# Fitting a minibinder to a putative glyoxylase

This site on a putative glyoxylase poses a mixed chemical problem. A strand offers backbone hydrogen bonds, while beside it lie hydrophobic side chains, positive charges and a loop rich in proline and glycine.

Target sequence: MGIAGKMTASMIHHVSLGVRDLSLSGAFYDAALGALGLRRVFEDATAVGYGLTDGEDLLCLKLRPDAAPPGPGFHLAFAAPSRAAVDAFHRAALRVGGSDNGAPGLRPEYEENYYAAFLIDPDGHRIEAVSKGPSD

Starting minibinder, 77 residues: SRVYSLEEVLDLFRLFMAIVNDSIESNPDATGDYLEFETRYFSLVVDGREVSAESGDLEYVIRDEDDFLAFLEDLAQ

In silico complex, binder last:
């Protein structure tokens, strides 16, 4: 999955995830993605979309009352504008139903300046925020 | 806005199926899986345990790579 995995990931416009409770997951993702500068860009009774521009979502939560989490080999990583945003992503989400899956910090074994935090959402989805810039 | 080769598109399909299979192995009793990867040209979706490929009005149930290749051939028309 090395080089081919990176190229295939770049083809993706957006991702949709199943969630058991839109209100609960909406609160979680409002906090987590809000720290990264994303906001709700559409919503209805069965879906909530997050992005930068109205009608152009990068992540969609779709209501599935019996949703199961993906296996341990999958997670979504979101670009963070700064290391402070990574810290805020982790801190904010823990207050609204998220679980810690790796505290903010450098991961030099991945890449120089790779600064990331990891969370598990209310449905068990693994998510990450990462900044690849130099120190703030 | 780069045109992707067949090999690159098949790699995406194989990645998607690997994720689906990992989910099934990790949650064998689950019936509510949902994941969608949307590209510029098509989407791959799992809903429950059924995988499909979609583009506009075109939709195929995908059981294996041959089904996906048939979808791509139809899409290219």
């Amino acid at each position: 999955m090395g080089i081919a995995g990176k190229m295939t990931a770049s083809m993706i416009h957006h991702v949709s995830l199943g969630v058991r409770d839109l209100s609960l997951s909406g609160a979680f993702y409002d906090a987590a993605l809000g720290a990264l500068g994303l906001r709700r860009v559409f919503e209805d009774a069965t879906a909530v979309g997050y992005g930068l521009t109205d009608g152009e979502d990068l992540l969609c939560l779709k209501l599935r009352p019996d949703a199961a989490p993906p296996g341990p080999g999958f997670h979504l990583a979101f670009a963070a504008p700064s290391r402070a945003a990574v810290d805020a992503f982790h801190r904010a989400a823990l207050r609204v139903g998220g679980s810690d899956n790796g505290a903010p910090g450098l991961r030099p074994e991945y890449e120089e300046n790779y600064y990331a935090a990891f969370l598990i959402d209310p449905d068990g989805h693994r998510i990450e925020a990462v900044s690849k810039g130099p120190s703030d | 806005s780069r045109v992707y080769s067949l090999e690159e598109v098949l790699d995406l399909f194989r990645l998607f199926m690997a994720i689906v299979n990992d989910s099934i192995e990790s949650n064998p009793d689950a019936t509510g899986d949902y994941l969608e990867f949307e590209t510029r040209y098509f989407s791959l979706v799992v809903d429950g345990r059924e995988v499909s490929a979609e583009s506009g009005d075109l939709e195929y149930v995908i059981r294996d790579e041959d089904d996906f290749l048939a979808f791509l051939e139809d899409l290219a028309q």

All structures and effects on binding described here are computed predictions, not measurements.

The binder's first strand, residues 34 to 38, pairs with the target strand running from H13 to G18. Its first helix lies against the target's M11, I12 and F74. Each design is made from the best so far, called the working design, and compared with it. Edits always refer to binder residues.

## 1. What does L15A+S23Y+R40P do?

It ranks far lower than the start and is dropped. Binder L15 has no steady contact, S23 grazes target P69 to G71, and binder R40 rests on target H13. The variant cannot be placed reliably. Tyrosine may crowd the target loop, or proline distort the binder's backbone, but neither effect is isolated.

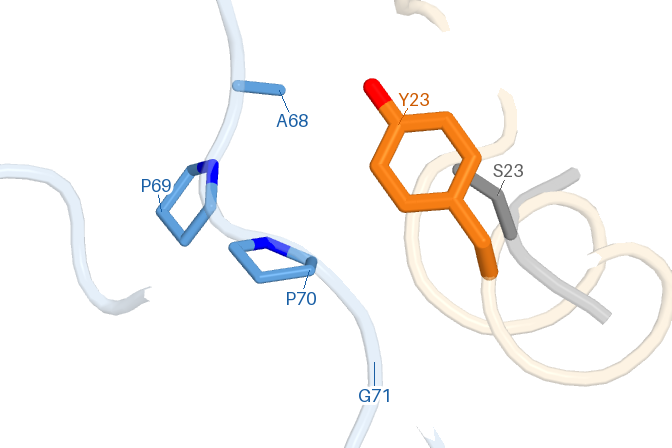
S23Y beside target A68, P69, P70 and G71, with the old side chain gray, the new one orange and target residues blue. Dashes in these pictures mark polar contacts in a single prediction; a bond that most other predictions lack is treated as absent in the text.

## 2. How does the charge reversal E38K fare?

It comes out ahead in the prediction and becomes the working design. Both glutamate and lysine lie against target H14 and form backbone hydrogen bonds with H13 and H14, so the contacts do not explain the gain.

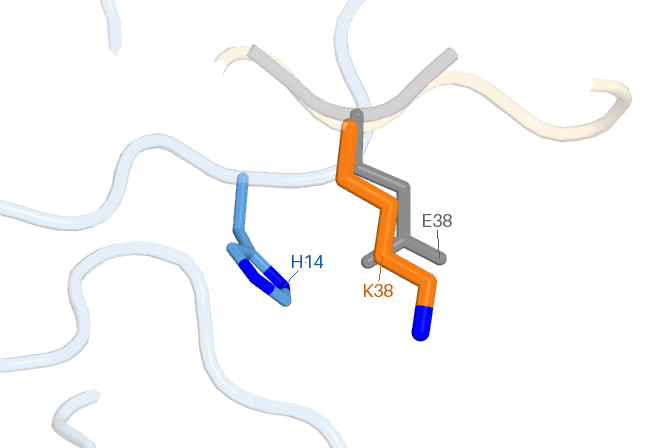
E38K beside target H14.

## 3. What happens with L12A+Y34F+K38Q?

Predicted binding is far weaker, and the edits are discarded. Binder L12 sits against target M11 and I12, binder Y34 hydrogen-bonds to target K62, and binder K38 pairs with the target strand. No dependable arrangement emerges afterward. Losing leucine's bulk or tyrosine's hydroxyl could matter, though the three edits cannot be separated.

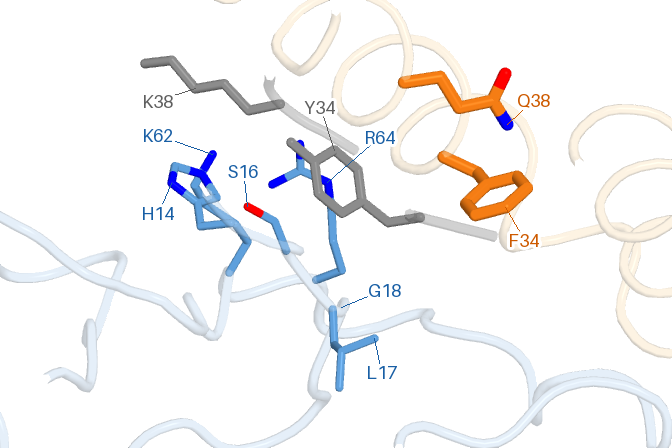
Y34F+K38Q laid onto the earlier pose, near target H14, S16, G18, K62 and R64.

## 4. What does D33M change?

The design scores above the working design and replaces it. Aspartate in this binder loop only brushes target A68, whereas methionine settles against P70, suggesting that a nonpolar side chain suits this surface.

Binder S23 gains contact with target P70 and a hydrogen bond to the G71 backbone, and binder G32 forms a backbone bond with target A68. In exchange, binder D22, N27 and Y34 lose hydrogen bonds to the backbones of target G73, P69 and G18.

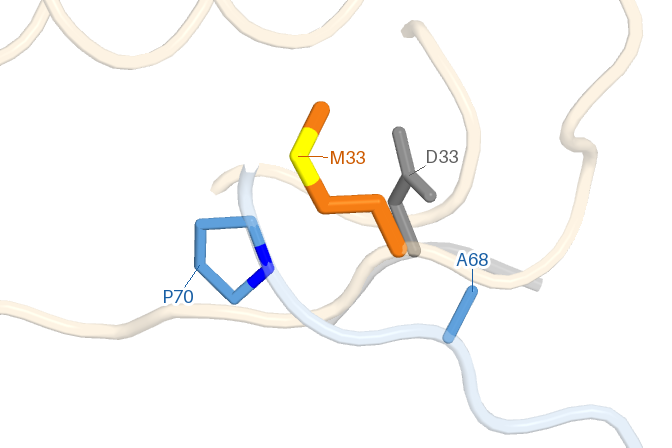
D33M beside target A68 and P70.

## 5. How does V9I+L15Y+M33F compare?

It ranks higher, and all three edits carry forward. Binder position 9 still only skims target M11, and position 15 adds a faint touch on target F74 to one on T8. Binder F33 trades methionine's contact with target P70 for A68 and P69, while the bonds from binder D22 and Y34 to target G73 and G18 return. An aromatic ring plausibly suits the proline-rich loop, but no single edit can take the credit.

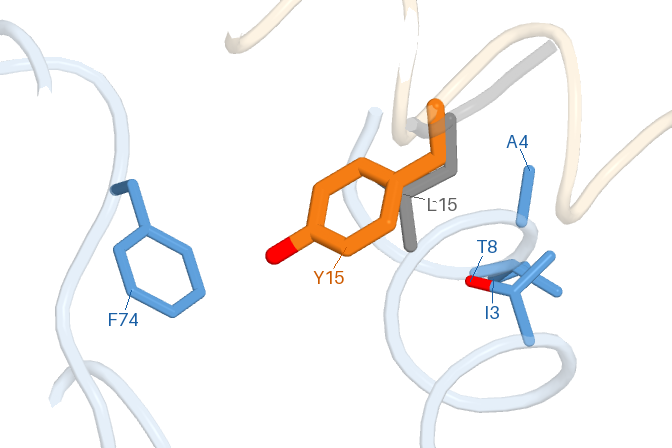
L15Y near target I3, A4, T8 and F74.

## 6. What follows from Y34K?

This is expected to be a far weaker binder, so Y34 stays. Tyrosine spreads across target S16, G18, K62 and R64. Lysine keeps the backbone bond to G18 but covers only G18 and R64, and brings its positive charge near K62 and R64. Repulsion and reduced packing probably both contribute.

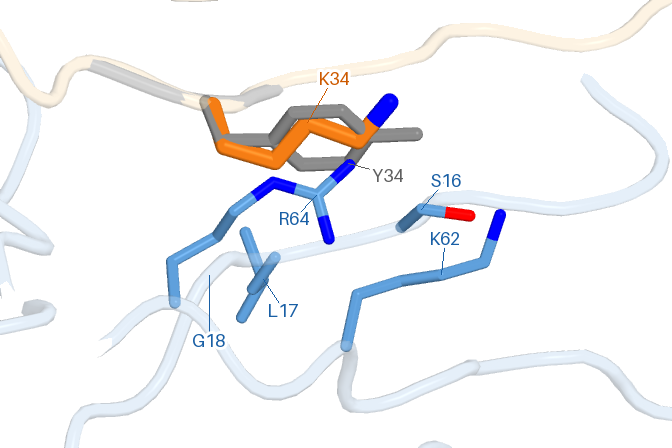
Y34K among target S16, L17, G18, K62 and R64.

## 7. What is the effect of T39N?

The design scores far below the working design and is set aside. Binder T39, just past the paired strand, leans on target M11, and with asparagine the binder's position becomes uncertain. Threonine's methyl group and branched shape may fit against methionine better than a polar amide does.

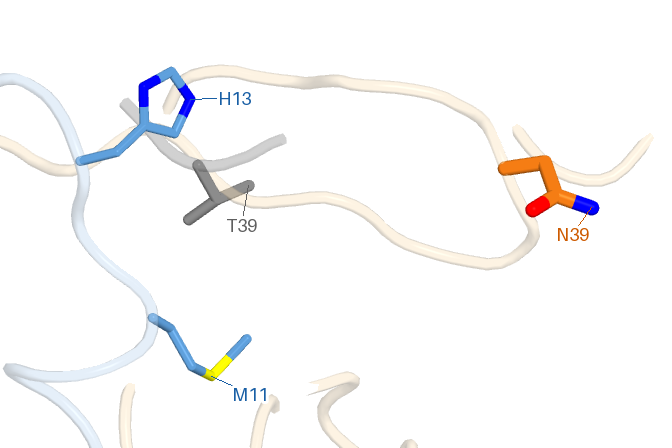
T39N laid onto the earlier pose, near target M11 and H13.

## 8. Where does D22G+K38Y+T39S rank?

Far lower, so none of these edits is kept. Beforehand, binder D22 hydrogen-bonds to the target's G73 backbone, while K38 and T39 contact target H14 and M11. Afterward, there is no trustworthy model of the complex. Glycine may loosen the helix and serine lacks threonine's methyl, but any of the three edits could be responsible.

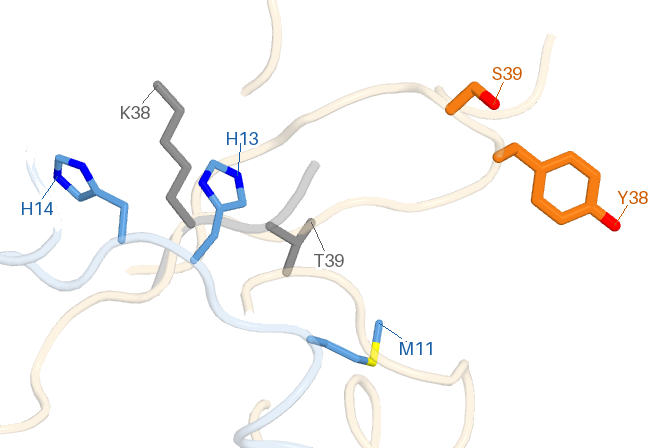
K38Y+T39S laid onto the earlier pose, near target M11, H13 and H14.

## 9. What comes of I19D+D22Y+S26E?

It comes out far behind in the prediction and is dropped. Along the binder helix, I19 meets target F74, D22 bonds to target G73, and S26 grazes target G71 and P72. The variant finds no convincing placement. Putting a charge against F74's hydrophobic ring is a plausible cause, though it is not tested alone.

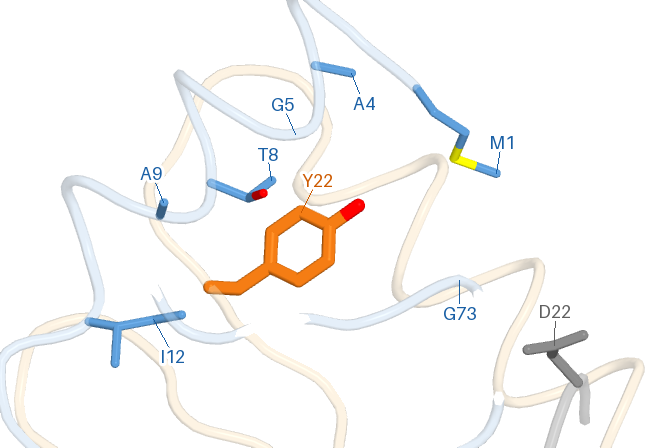
D22Y laid onto the earlier pose, with target residues including T8, I12 and G73.

## 10. How does S26L fare?

Predicted binding is much weaker, and serine remains. Leucine turns a light touch on target G71 and P72 into packing against P72, but binder D22 loses its hydrogen bond to target G73. The added bulk may disturb how the helix meets this loop, so a new contact need not be a gain.

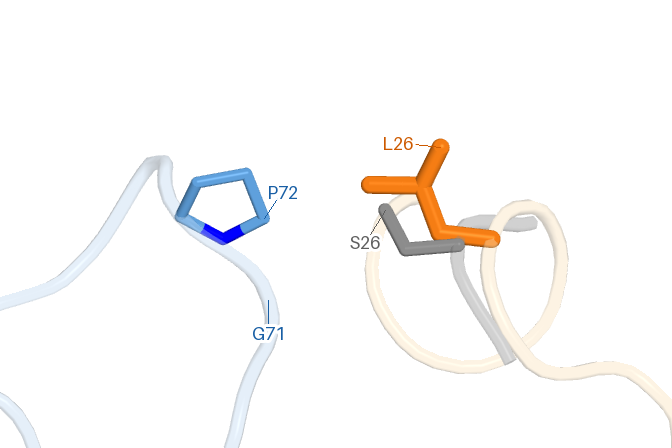
S26L beside target G71 and P72.

## 11. What does L35V do?

It ranks lower and is not kept. Leucine reaches target F74, while the shorter valine contacts L17 and P70 instead. Binder Y34 also loses its packing against target S16. Hydrophobic character alone seems insufficient without leucine's reach.

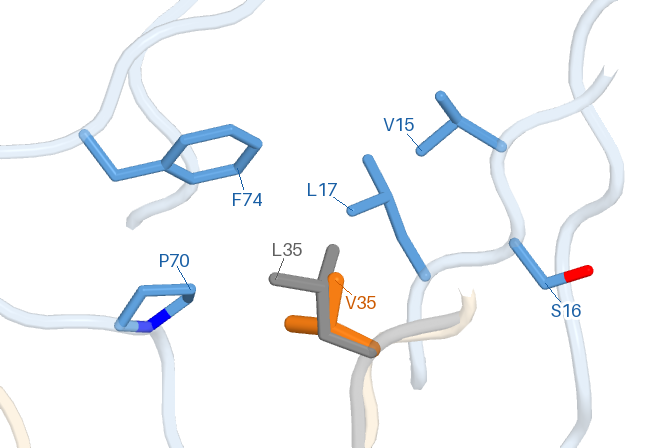
L35V among target V15, S16, L17, P70 and F74.

## 12. What does L35G do?

This design scores below the working design, so L35 stays. Glycine gives up the contact with target F74 and scarcely reaches S16, and binder Y34 loses its backbone bond to target G18. Like valine, it suggests that reaching F74 matters.

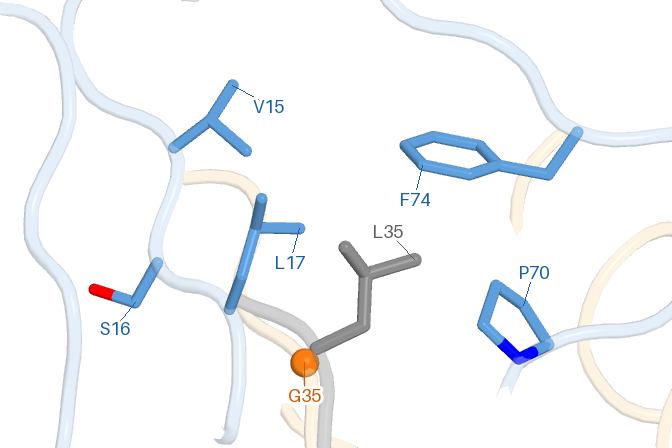
L35G among target V15, S16, L17, P70 and F74.

## 13. What happens with R40S?

Predicted binding is about the same, and the working design keeps R40. Arginine only brushes target H13, whereas serine hydrogen-bonds to it. The new bond brings no clear benefit, perhaps because it merely replaces bonds to water.

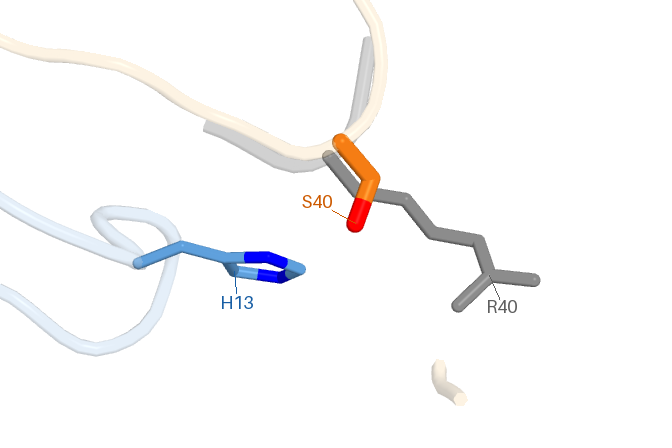
R40S beside target H13.

## 14. How does E36L+F37Y+K38E compare?

It is expected to be a much weaker binder and is discarded. All three original residues lie in the paired strand, with E36 bonded to target S16, F37 nestled against target I12, V15 and F74, and K38 on target H14. The variant's placement is unresolved. Removing a polar partner for S16 or adding a hydroxyl to the hydrophobic cluster could each be costly.

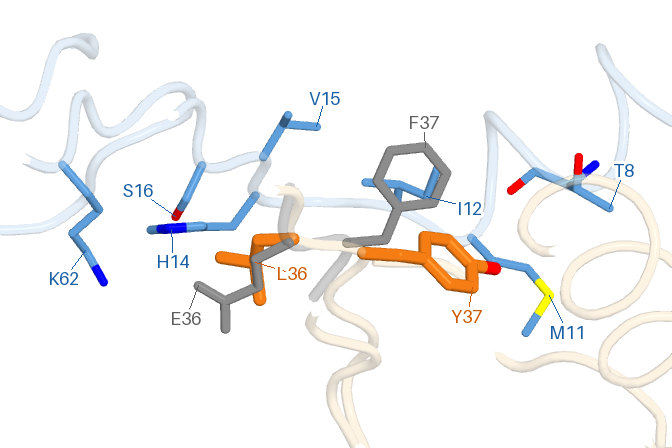
E36L+F37Y laid onto the earlier pose, with target residues including I12, V15, S16 and K62.

## 15. What does K38E do alone?

It ranks about level, so K38 stays. Glutamate retains the backbone bonds to target H13 and H14 and the packing on H14. Lysine's advantage in design 2 does not reappear in this background, for reasons the contacts do not reveal. The result also points toward the other edits as the trouble in design 14.

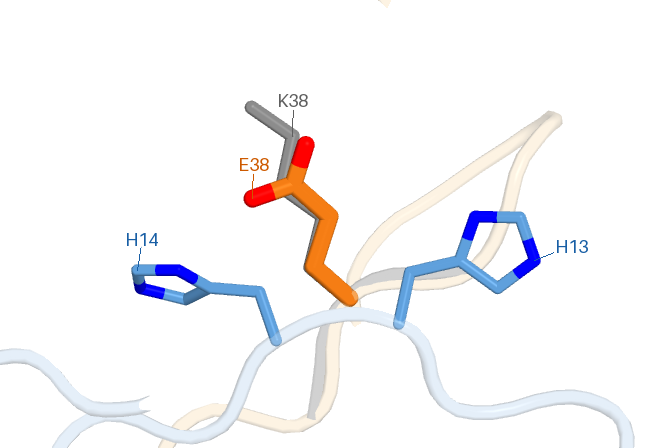
K38E beside target H13 and H14.

## 16. What is the effect of E36Q?

It comes out far behind in the prediction, and E36 is retained. Glutamate lies against target S16 and hydrogen-bonds to it in addition to their backbone pairing, while the glutamine variant has no reliable placement. The two side chains are similar in size, so charge may be the difference. Attraction to target K62 could contribute, although that salt bridge appears in the starting design and not in the working design.

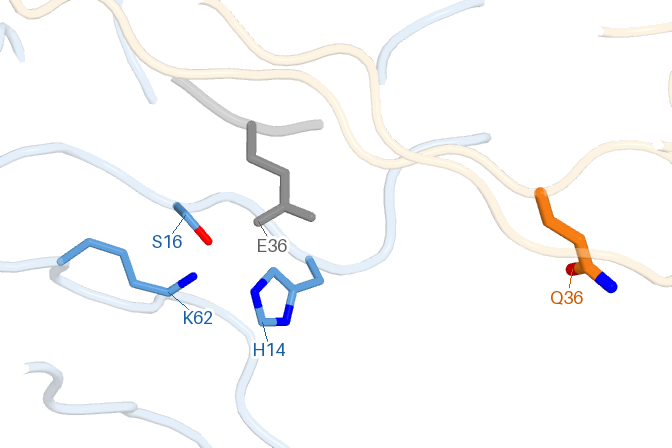
E36Q laid onto the earlier pose, near target H14, S16 and K62.

## Which design ranks highest?

Design 5 does. It carries V9I+L15Y+D33F+E38K relative to the start, ranks far higher than it, and has a confidently predicted interface.

Final sequence: SRVYSLEEILDLFRYFMAIVNDSIESNPDATGFYLEFKTRYFSLVVDGREVSAESGDLEYVIRDEDDFLAFLEDLAQ

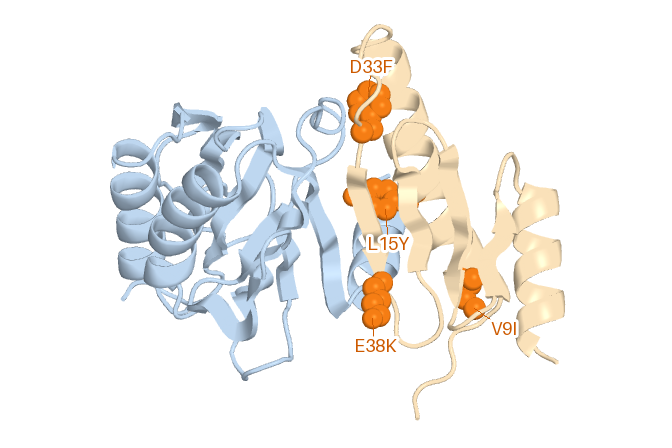
The final complex, with the target pale blue, the binder pale orange and side chains that differ from the start as orange spheres.

## What does this target want from a binder?

The predictions favor a binder strand paired with the backbone of target H13 to G18. On one face, they prefer tyrosine at binder position 34, against target K62 and R64, and negatively charged glutamate at 36, by target S16. On the other, hydrophobic binder L35 and F37 join the helix's I19 around target F74.

Flanking the strand, they favor a large nonpolar residue at binder position 33, against target A68 to P70, and threonine at 39, which shares target M11 with binder Y4 and L12. Binder D22 and S23 supply hydrogen bonds to the target loop, and binder D47 forms a salt bridge with target R64. Binder position 38 tolerates either lysine or glutamate in the final background, and 40 either arginine or serine.

The predictions argue against lysine at binder position 34, a shorter side chain at 35, removing the charge at 36, asparagine at 39 and a bulky residue such as leucine at 26.